The binder, an antibody Fv, covered a mostly strand-and-loop surface of the RNA-binding transcriptional accessory protein from Flavobacteriia. Exposed aromatic and aliphatic side chains ran across this surface, with a basic region on one side and an acidic one on the other.

Target: MKNITNFGCFVDIGIKESGLVHISQLKVGFVSDVNEVVKLHQHVDVKVTEVDEDRKRIQLTMIL

Starting design: VH: EVQLVESGGGLVQPGGSLRLSCAASGFDFDESAIHWVRQAPGKGLEWVAGIIIWFDETYYADSVKGRFTISADTSKNTAYLQMNSLRAEDTAVYYCAREGTYEDNYGFYWGQGTLVTVSS VL: DIQMTQSPSSLSASVGDRVTITCRASQFVYSRHLAWYQQKPGKAPKLLIYGASSLQSGVPSRFSGSGSGTDFTLTISSLQPEDFATYYCQQSSYPSTTFGQGTKVEIK

Folding the sequences together gives this model.
């Protein structure tokens, strides 16, 4: 877990590019605040949902 | 150092259009949320629009929906506010702001503002 | 949409006075998303308090914030000439942000 924003969290996935988990993808159900679900430097299990190679953006989910 | 510089303000007639720019530096623009906040003369701060750049996800205040469009160009580190069908009540100083994150203690960073005057 | 209601809308006070400004949210707001700003004419808002109660670097210790949930307070313990300004509370919960209507603090 690299950084926490209001809209989600950036995760180091072992490569140069960062991945982002949108707030809606942190868990099943409503999340009112990202900080209530995750902590900075926490290790989390994620799945890649989308890769935009041109923009170098990787979208992730924590809903496995 | 986080910097946000607004430009594109000016005088425009009712019904006209104007595009504001927000040139950003000193932070990861692509990983940020950018907002436009306006302040009419002698009035308070009013949130206008926001964009989550990574997802191209946009949100608008009811007062501007259908008339204003927020966008971003990551190759230029610049956000935009396209304002159409302008009305006298849109007269304000328009601020660009970067939403803070956990690392910034969630503090917003503000530009200096650009004045938009809508008058006959 | 979370509405933020400040009280009072304006006040007159003397140098040395203790000033209290309140901000009430229409629904629960986590303290980490609550901020207070000072604004002087012709200038952008200046951050005073973040996380409801934490003092921003460079802000005098006479400024303090308190509260949680729906009720938040900004206090100036001993008003100084440079503190005459308009003060705003802000909540920044996903996906949008909203401001209180502002409190103008004027010299008596």
């Amino acid at each position: 877990m690299k950084n926490i924003t209001n809209f989600g969290c950036f995760v180091d996935i072992g490569i140069k590019e960062s991945g982002l988990v949108h707030i809606s993808q942190l868990k099943v159900g409503f999340v009112s605040d990202v900080n209530e679900v995750v902590k900075l430097h926490q290790h989390v299990d994620v799945k890649v949902t989308e890769v935009d190679e041109d923009r170098k953006r990787i979208q992730l989910t924590m809903i496995l | 150092e986080v910097q946000l510089v607004e430009s594109g303000g000016g005088l425009v007639q009712p019904g006209g259009s104007l595009r504001l720019s927000c040139a950003a530096s000193g932070f990861d623009f692509d990983e940020s949320a950018i907002h436009w906040v306006r302040q009419a003369p002698g009035k308070g701060l009013e949130w206008v629009a926001g964009i989550i750049i990574w997802f191209d996800e946009t949100y608008y205040a009811d007062s501007v929906k259908g008339r204003f469009t927020i966008s971003a160009d990551t190759s230029k580190n610049t956000a935009y506010l396209q304002m159409n069908s302008l009305r006298a009540e849109d007269t304000a100083v328009y601020y660009c702001a970067r939403e803070g994150t956990y690392e910034d203690n969630y503090g917003f960073y503000w530009g200096q503002g650009t004045l938009v005057t809508v008058s006959s | 949409d979370i509405q933020m209601t400040q009280s009072p809308s304006s006040l007159s006070a003397s140098v040395g006075d203790r000033v209290t400004i309140t901000c009430r949210a229409s629904q629960f707001v986590y303290s980490r998303h609550l901020a207070w700003y000072q604004q002087k004419p012709g200038k952008a808002p200046k951050l005073l308090i973040y996380g409801a109660s934490s003092l921003q670097s460079g802000v005098p210790s006479r400024f303090s914030g308190s509260g949680s949930g729906t009720d938040f307070t900004l206090t100036i313990s001993s008003l100084q000439p440079e503190d005459f300004a308009t003060y705003y509370c802000q909540q920044s919960s996903y996906p949008s942000t909203t401001f209180g209507q502002g409190t103008k603090v004027e010299i008596k």

All structures and binding outcomes here came from prediction, and none was measured in an experiment. Binder residues carry a VH or VL prefix, and the rest belong to the target. Numbering runs sequentially along each chain and follows no antibody scheme.

At the start, CDR-H2 lay over Phe7, Phe10, Leu20 and His22 and reached Arg57. CDR-H3 followed the stretch from Asn3 to Asn6, while CDR-L1 faced Asp33 and Glu36.

## Candidate 1: VH I52Y and VL Y94S

Swapping VH I52Y and VL Y94S together was expected to hurt. Both original residues had rested against Phe7, and VL Tyr94 had also touched Asn6 and Ile23 and hydrogen-bonded to His22. The candidate could not be placed reliably on the target. Crowding one side of Phe7 while uncovering the other was a plausible cause, though either swap might have been enough.

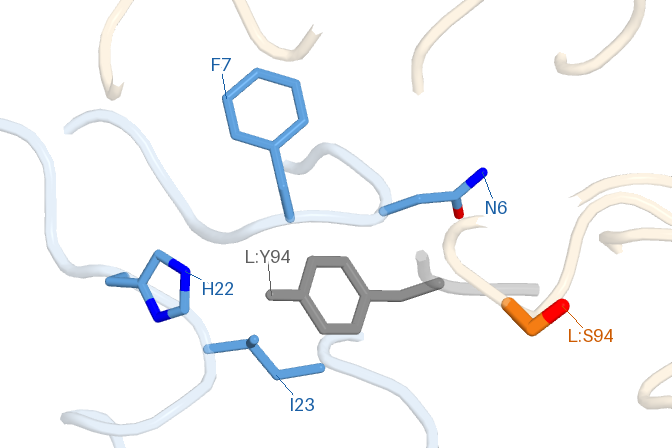
VL Y94S near Asn6, Phe7, His22 and Ile23, with the old side chain in gray, the new one in orange and the target's residues in blue. Each close-up shows one of several predicted models, with close polar atoms joined by dashes; the description keeps to bonds found in a majority of the models.

## Candidate 2: VH Y106F and VL Y30H

VH Y106F with VL Y30H was expected to make little difference. Lacking the hydroxyl, VH Phe106 lost the hydrogen bond to Asn35 but lay along Ile4, Thr5 and Asn6. VL His30 stayed against Asp33 and Glu36, exchanging a hydrogen bond to Ser32 for one to Glu36. Gains and losses seemed to balance, and the starting design remained the incumbent.

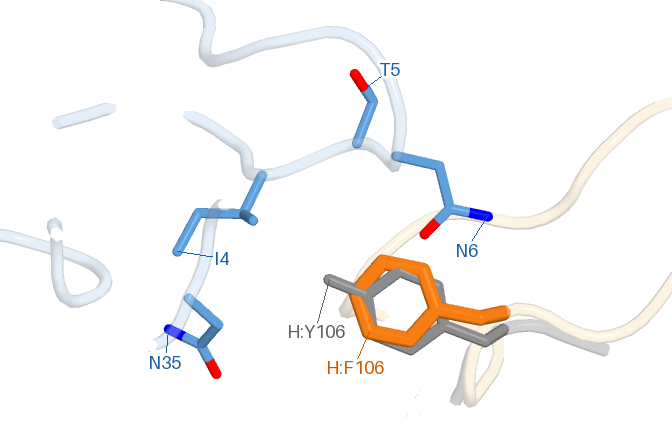
VH Y106F beside Ile4, Thr5, Asn6 and Asn35.

## Candidate 3: VH W54Y, VH T101N and VL H33R

The combination of VH W54Y, VH T101N and VL H33R left expected binding about level, and was not kept. VH Tyr54 retained tryptophan's contacts with Phe10, Leu20 and Arg57, gave up packing on Ser18, and added a hydrogen bond to the backbone of Ile58. Meanwhile VH Asn101 lost threonine's hydrogen bond to Asn3, and VL Arg33 lost histidine's to Asp33. These changes may have offset one another.

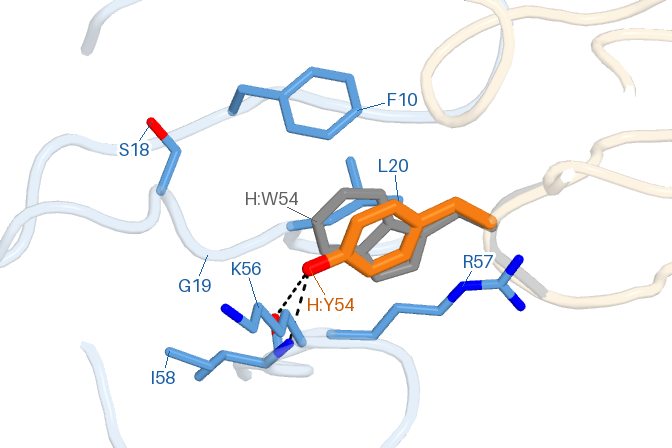
VH W54Y among Phe10, Ser18, Leu20, Arg57 and Ile58.

## Candidate 4: VL R32N

On its own, VL R32N was expected to hurt. The arginine had formed salt bridges with Asp33 and Glu36 and leaned on Asn35, whereas asparagine managed only a hydrogen bond to Asp33. A short, neutral amide apparently could not replace a long cation spanning the acidic patch.

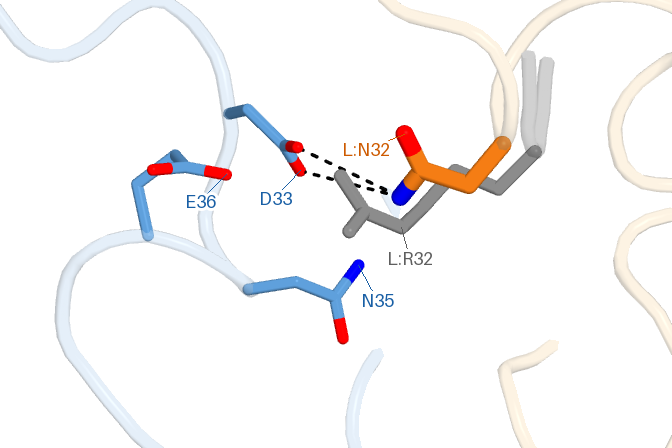
VL R32N facing Asp33, Asn35 and Glu36.

## Candidate 5: VH E99Q and VH Y102P

Next came VH E99Q and VH Y102P, a pair expected to hurt binding. VH Glu99 had hydrogen-bonded to Asn6, and VH Tyr102 had paired main chain to main chain with Ile4 while touching Leu40. No trustworthy complex emerged. Proline has no amide hydrogen and restricts the backbone, so it could have spoiled that pairing, but the loss of the carboxylate could not be excluded as the cause.

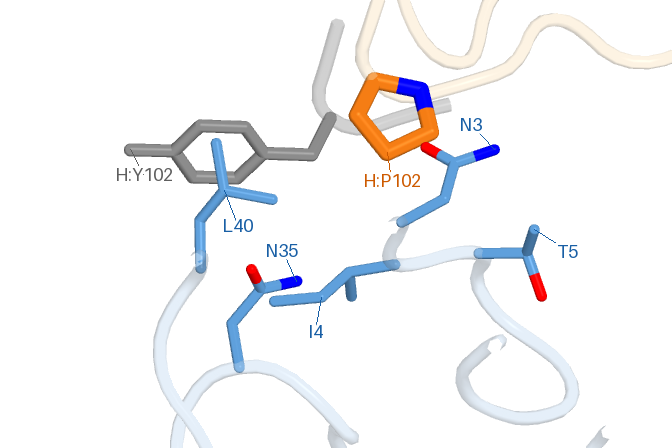
VH Y102P near Asn3, Ile4, Thr5 and Leu40.

## Candidate 6: VH W54Y and VH T101G

Pairing VH W54Y with VH T101G was expected to hurt. The tyrosine sat well, with hydrogen bonds to the backbones of Ser18 and Ile58. VH Gly101, however, only grazed Ile4 and Thr5, where threonine had packed against Thr5 and bonded to Asn3. VH Glu99 and VH Glu103 also lost packing. Since candidate 3 had carried the tyrosine without net harm, a looser CDR-H3 was the likelier explanation.

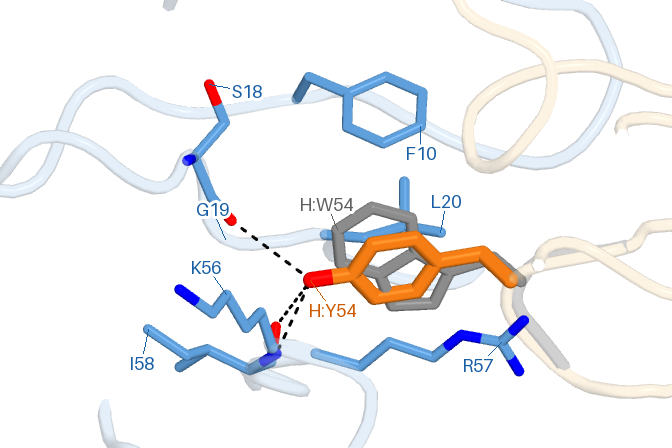
VH W54Y with Phe10, Ser18, Leu20, Arg57 and Ile58 around it.

## Candidate 7: VH W54Y, F55V and Y102E

Together, VH W54Y, F55V and Y102E were expected to help greatly, and this candidate became the incumbent. VH Tyr54 again covered Phe10 and Leu20 and bonded to the Ser18 and Ile58 backbones. VH Val55 touched only Gln59, where phenylalanine had also reached Leu20 and His22. VH Glu102 preserved the main-chain pairing with Ile4 and the contact with Leu40, suggesting that this position did not need a ring. VH Glu103 gained a backbone hydrogen bond to Asn3. Smaller side chains may have let CDR-H2 settle better, but this comparison could not divide the credit.

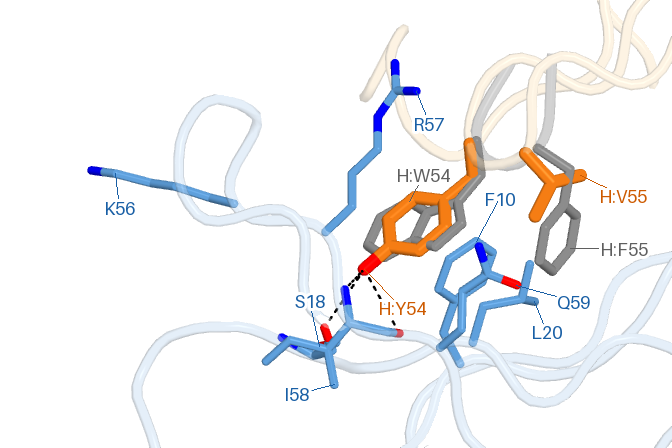
VH W54Y and F55V against Phe10, Ser18, Leu20, Arg57, Ile58 and Gln59.

## Candidate 8: VH E99G and VL R32G

The swaps VH E99G and VL R32G were expected to hurt badly. Neither glycine held a stable contact, so the hydrogen bond to Asn6 and the salt bridges to Asp33 and Glu36 disappeared together. VH Thr101 also came away from Asn3 and Thr5. The result agreed with candidate 4 on the value of the arginine, although the glutamate's share was unresolved. The incumbent stayed.

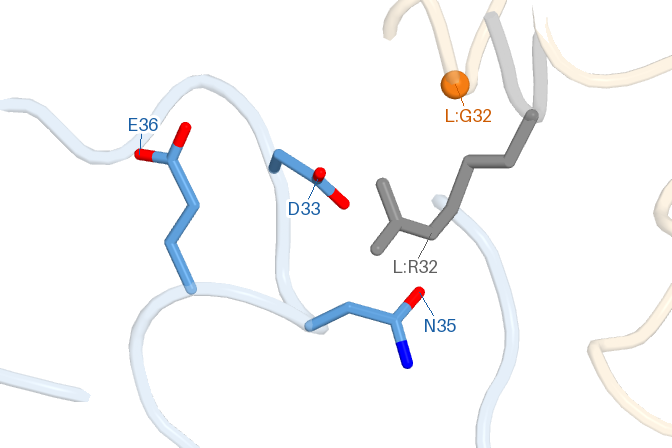
VL R32G opposite Asp33, Asn35 and Glu36.

## Candidate 9: VH D30E

No real change was expected from VH D30E. Glutamate kept the salt bridge that aspartate had made with Arg57 and added some packing against it. The flexible arginine seemed to accommodate either length of acid, and the aspartate was retained.

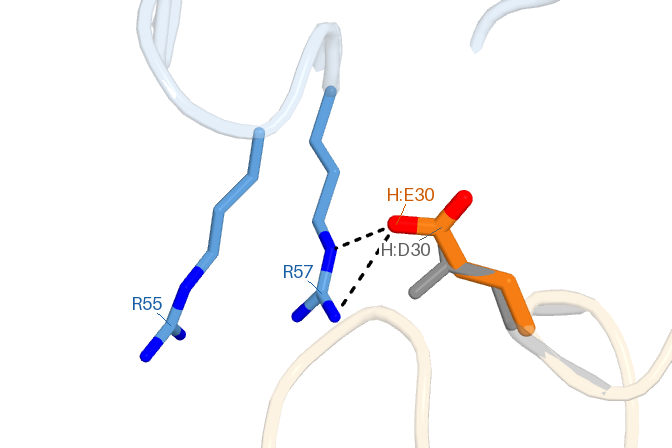
VH D30E near Arg55 and Arg57.

## Candidate 10: VH S32R and VH I53L

VH S32R with VH I53L was expected to help, and both swaps were carried forward. The contacts did little to explain why. VH Arg32 only brushed Phe7, as serine had, and VH Leu53 kept isoleucine's backbone hydrogen bond to Arg57. Nearby, VH Val55 shifted from Gln59 to His22, and VH Glu57 packed against His22 as well. A small reseating of the loops was possible, but could not be assigned to either swap.

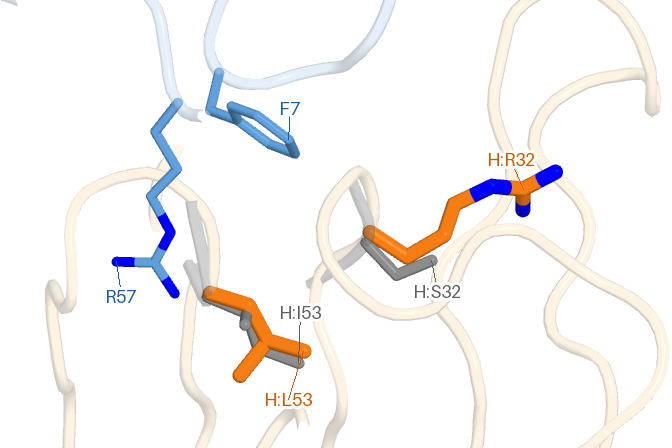
VH I53L and S32R with Phe7 and Arg57.

## Candidate 11: VH L53W

Introducing VH L53W was expected to be roughly neutral. Tryptophan preserved the backbone hydrogen bond and lay against Arg55 and Arg57, a common arrangement for an indole among arginines. However, the salt bridge from VH Asp30 to Arg57 was lost, perhaps cancelling the gain. Leucine stayed in the incumbent.

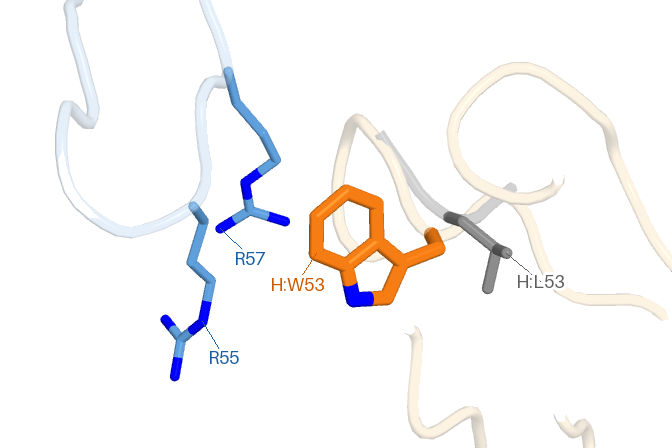
VH L53W beside Arg55 and Arg57.

## Candidate 12: VH V55F

Restoring the original residue with VH V55F was expected to hurt. Phenylalanine touched Phe7, Leu20, His22 and Gln59, where valine had touched only His22, yet its neighbor VH Tyr54 lost the hydrogen bond to the Ser18 backbone. This single swap showed that valine was preferred in this background despite making less contact. The larger ring may have crowded the loop against the target.

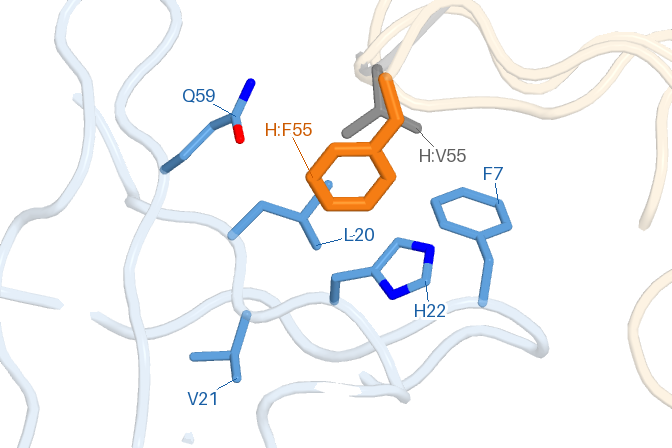
VH V55F among Phe7, Leu20, His22 and Gln59.

## Candidate 13: VH Y54R, V55Q and E99Y

A candidate bearing VH Y54R, V55Q and E99Y was expected to hurt severely. It yielded no dependable binding position, so the new contacts were unknown. Arginine would have removed the ring covering Phe10 and Leu20 and brought a positive charge near Arg57. Glutamine replaced the compact valine at His22, and tyrosine replaced the acid that bonded to Asn6. Any of these could have contributed.

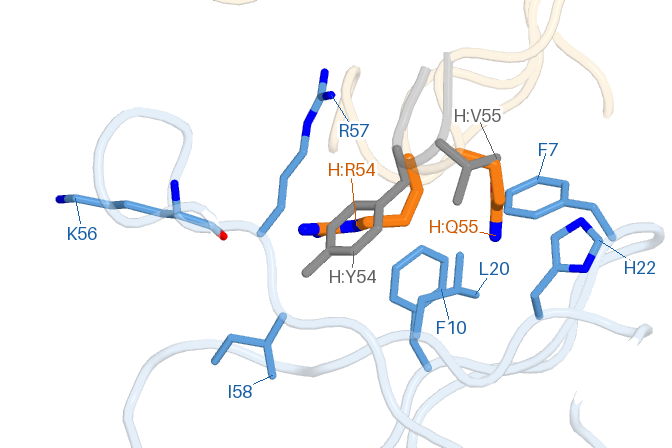
VH Y54R and V55Q, laid onto the earlier design's pose, near Phe10, Leu20, His22, Arg57 and Ile58.

## Candidate 14: VH V55F and VH E103Y

Combined with VH E103Y, VH V55F was again expected to hurt. The phenylalanine made the same contacts as in candidate 12. VH Tyr103 kept glutamate's packing on Asn3, reached Leu40 and hydrogen-bonded to the backbone of Lys2. These additions did not rescue the candidate, and phenylalanine alone could have accounted for the decline. Neither swap was kept.

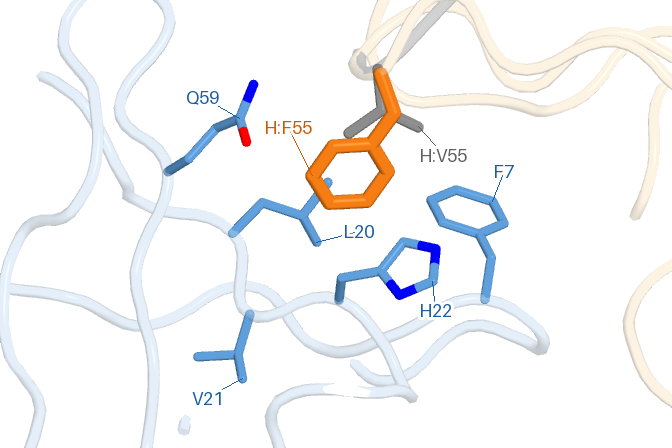
VH V55F next to Phe7, Leu20, His22 and Gln59.

## Candidate 15: VL P95I

The single swap VL P95I was expected to help, and it joined the incumbent. Neither proline nor isoleucine made lasting contact with the target, so the effect was presumably indirect. The adjacent VL Tyr94 now packed against His22 in place of VH Glu57, and VH Glu103 regained the backbone hydrogen bond to Asn3 that it had lost in candidate 10. Removing the proline may have freed CDR-L3 to position its tyrosine better.

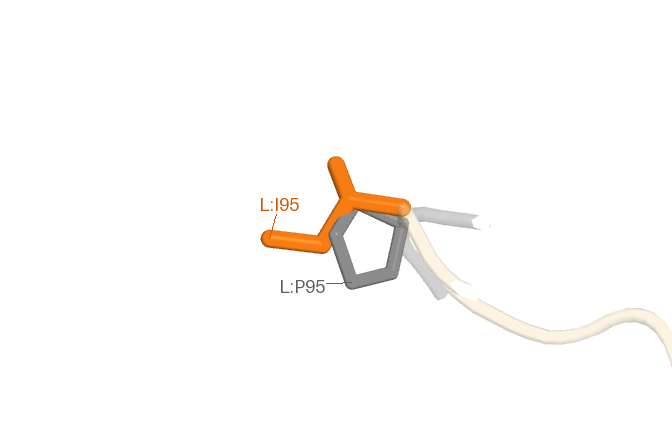
VL P95I, with no target residue close enough to be drawn.

## What the target wanted

Candidate 15 was the best design overall, carrying VH S32R, I53L, W54Y, F55V and Y102E together with VL P95I. It was expected to bind far better than the starting design, and its interface was modelled with confidence.

Final design: VH: EVQLVESGGGLVQPGGSLRLSCAASGFDFDERAIHWVRQAPGKGLEWVAGIILYVDETYYADSVKGRFTISADTSKNTAYLQMNSLRAEDTAVYYCAREGTEEDNYGFYWGQGTLVTVSS VL: DIQMTQSPSSLSASVGDRVTITCRASQFVYSRHLAWYQQKPGKAPKLLIYGASSLQSGVPSRFSGSGSGTDFTLTISSLQPEDFATYYCQQSSYISTTFGQGTKVEIK

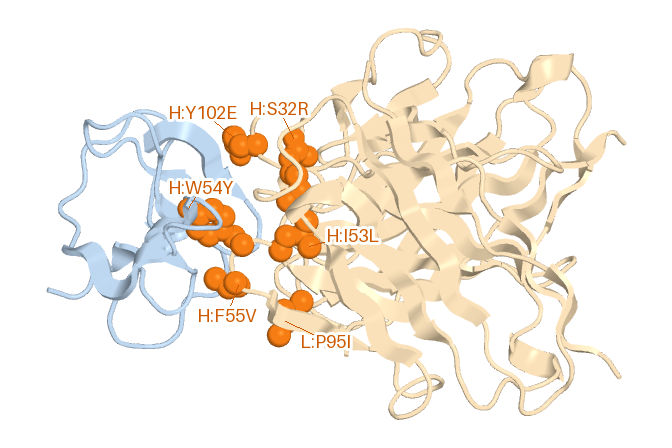
The whole final complex, with the target in pale blue, the binder in pale orange and the side chains that differ from the start as orange spheres.

Over Phe10 and Leu20, the predictions favored an aromatic residue at VH 54, with tyrosine also able to bond to the target's backbone. Beside it, VH 55 did better with compact valine than with phenylalanine. VH Ile52 and VL Tyr94 flanked Phe7 in the best design, though they were only ever changed together. Behind that tyrosine, isoleucine was preferred to proline at VL 95.

The charged edges were best met by opposite charges. The clearest predicted preference was for a long cation at VL 32, bridging Asp33 and Glu36. On the basic side, either acid served at VH 30, and the final model also paired VH Asp56 with Arg55 and Arg57, and VH Glu31 with Lys2.

Along the stretch from Asn3 to Asn6, the favored designs kept VH Glu99 bonded to Asn6, a side chain at VH 101 against Thr5, and the main chain of VH 102 paired with Ile4. The predictions argued against shortening VL Arg32 or putting phenylalanine back at VH 55. Less certainly, since these swaps came in combinations, they also disfavored replacing VH Glu99, or placing glycine at VH 101, proline at VH 102 or arginine at VH 54.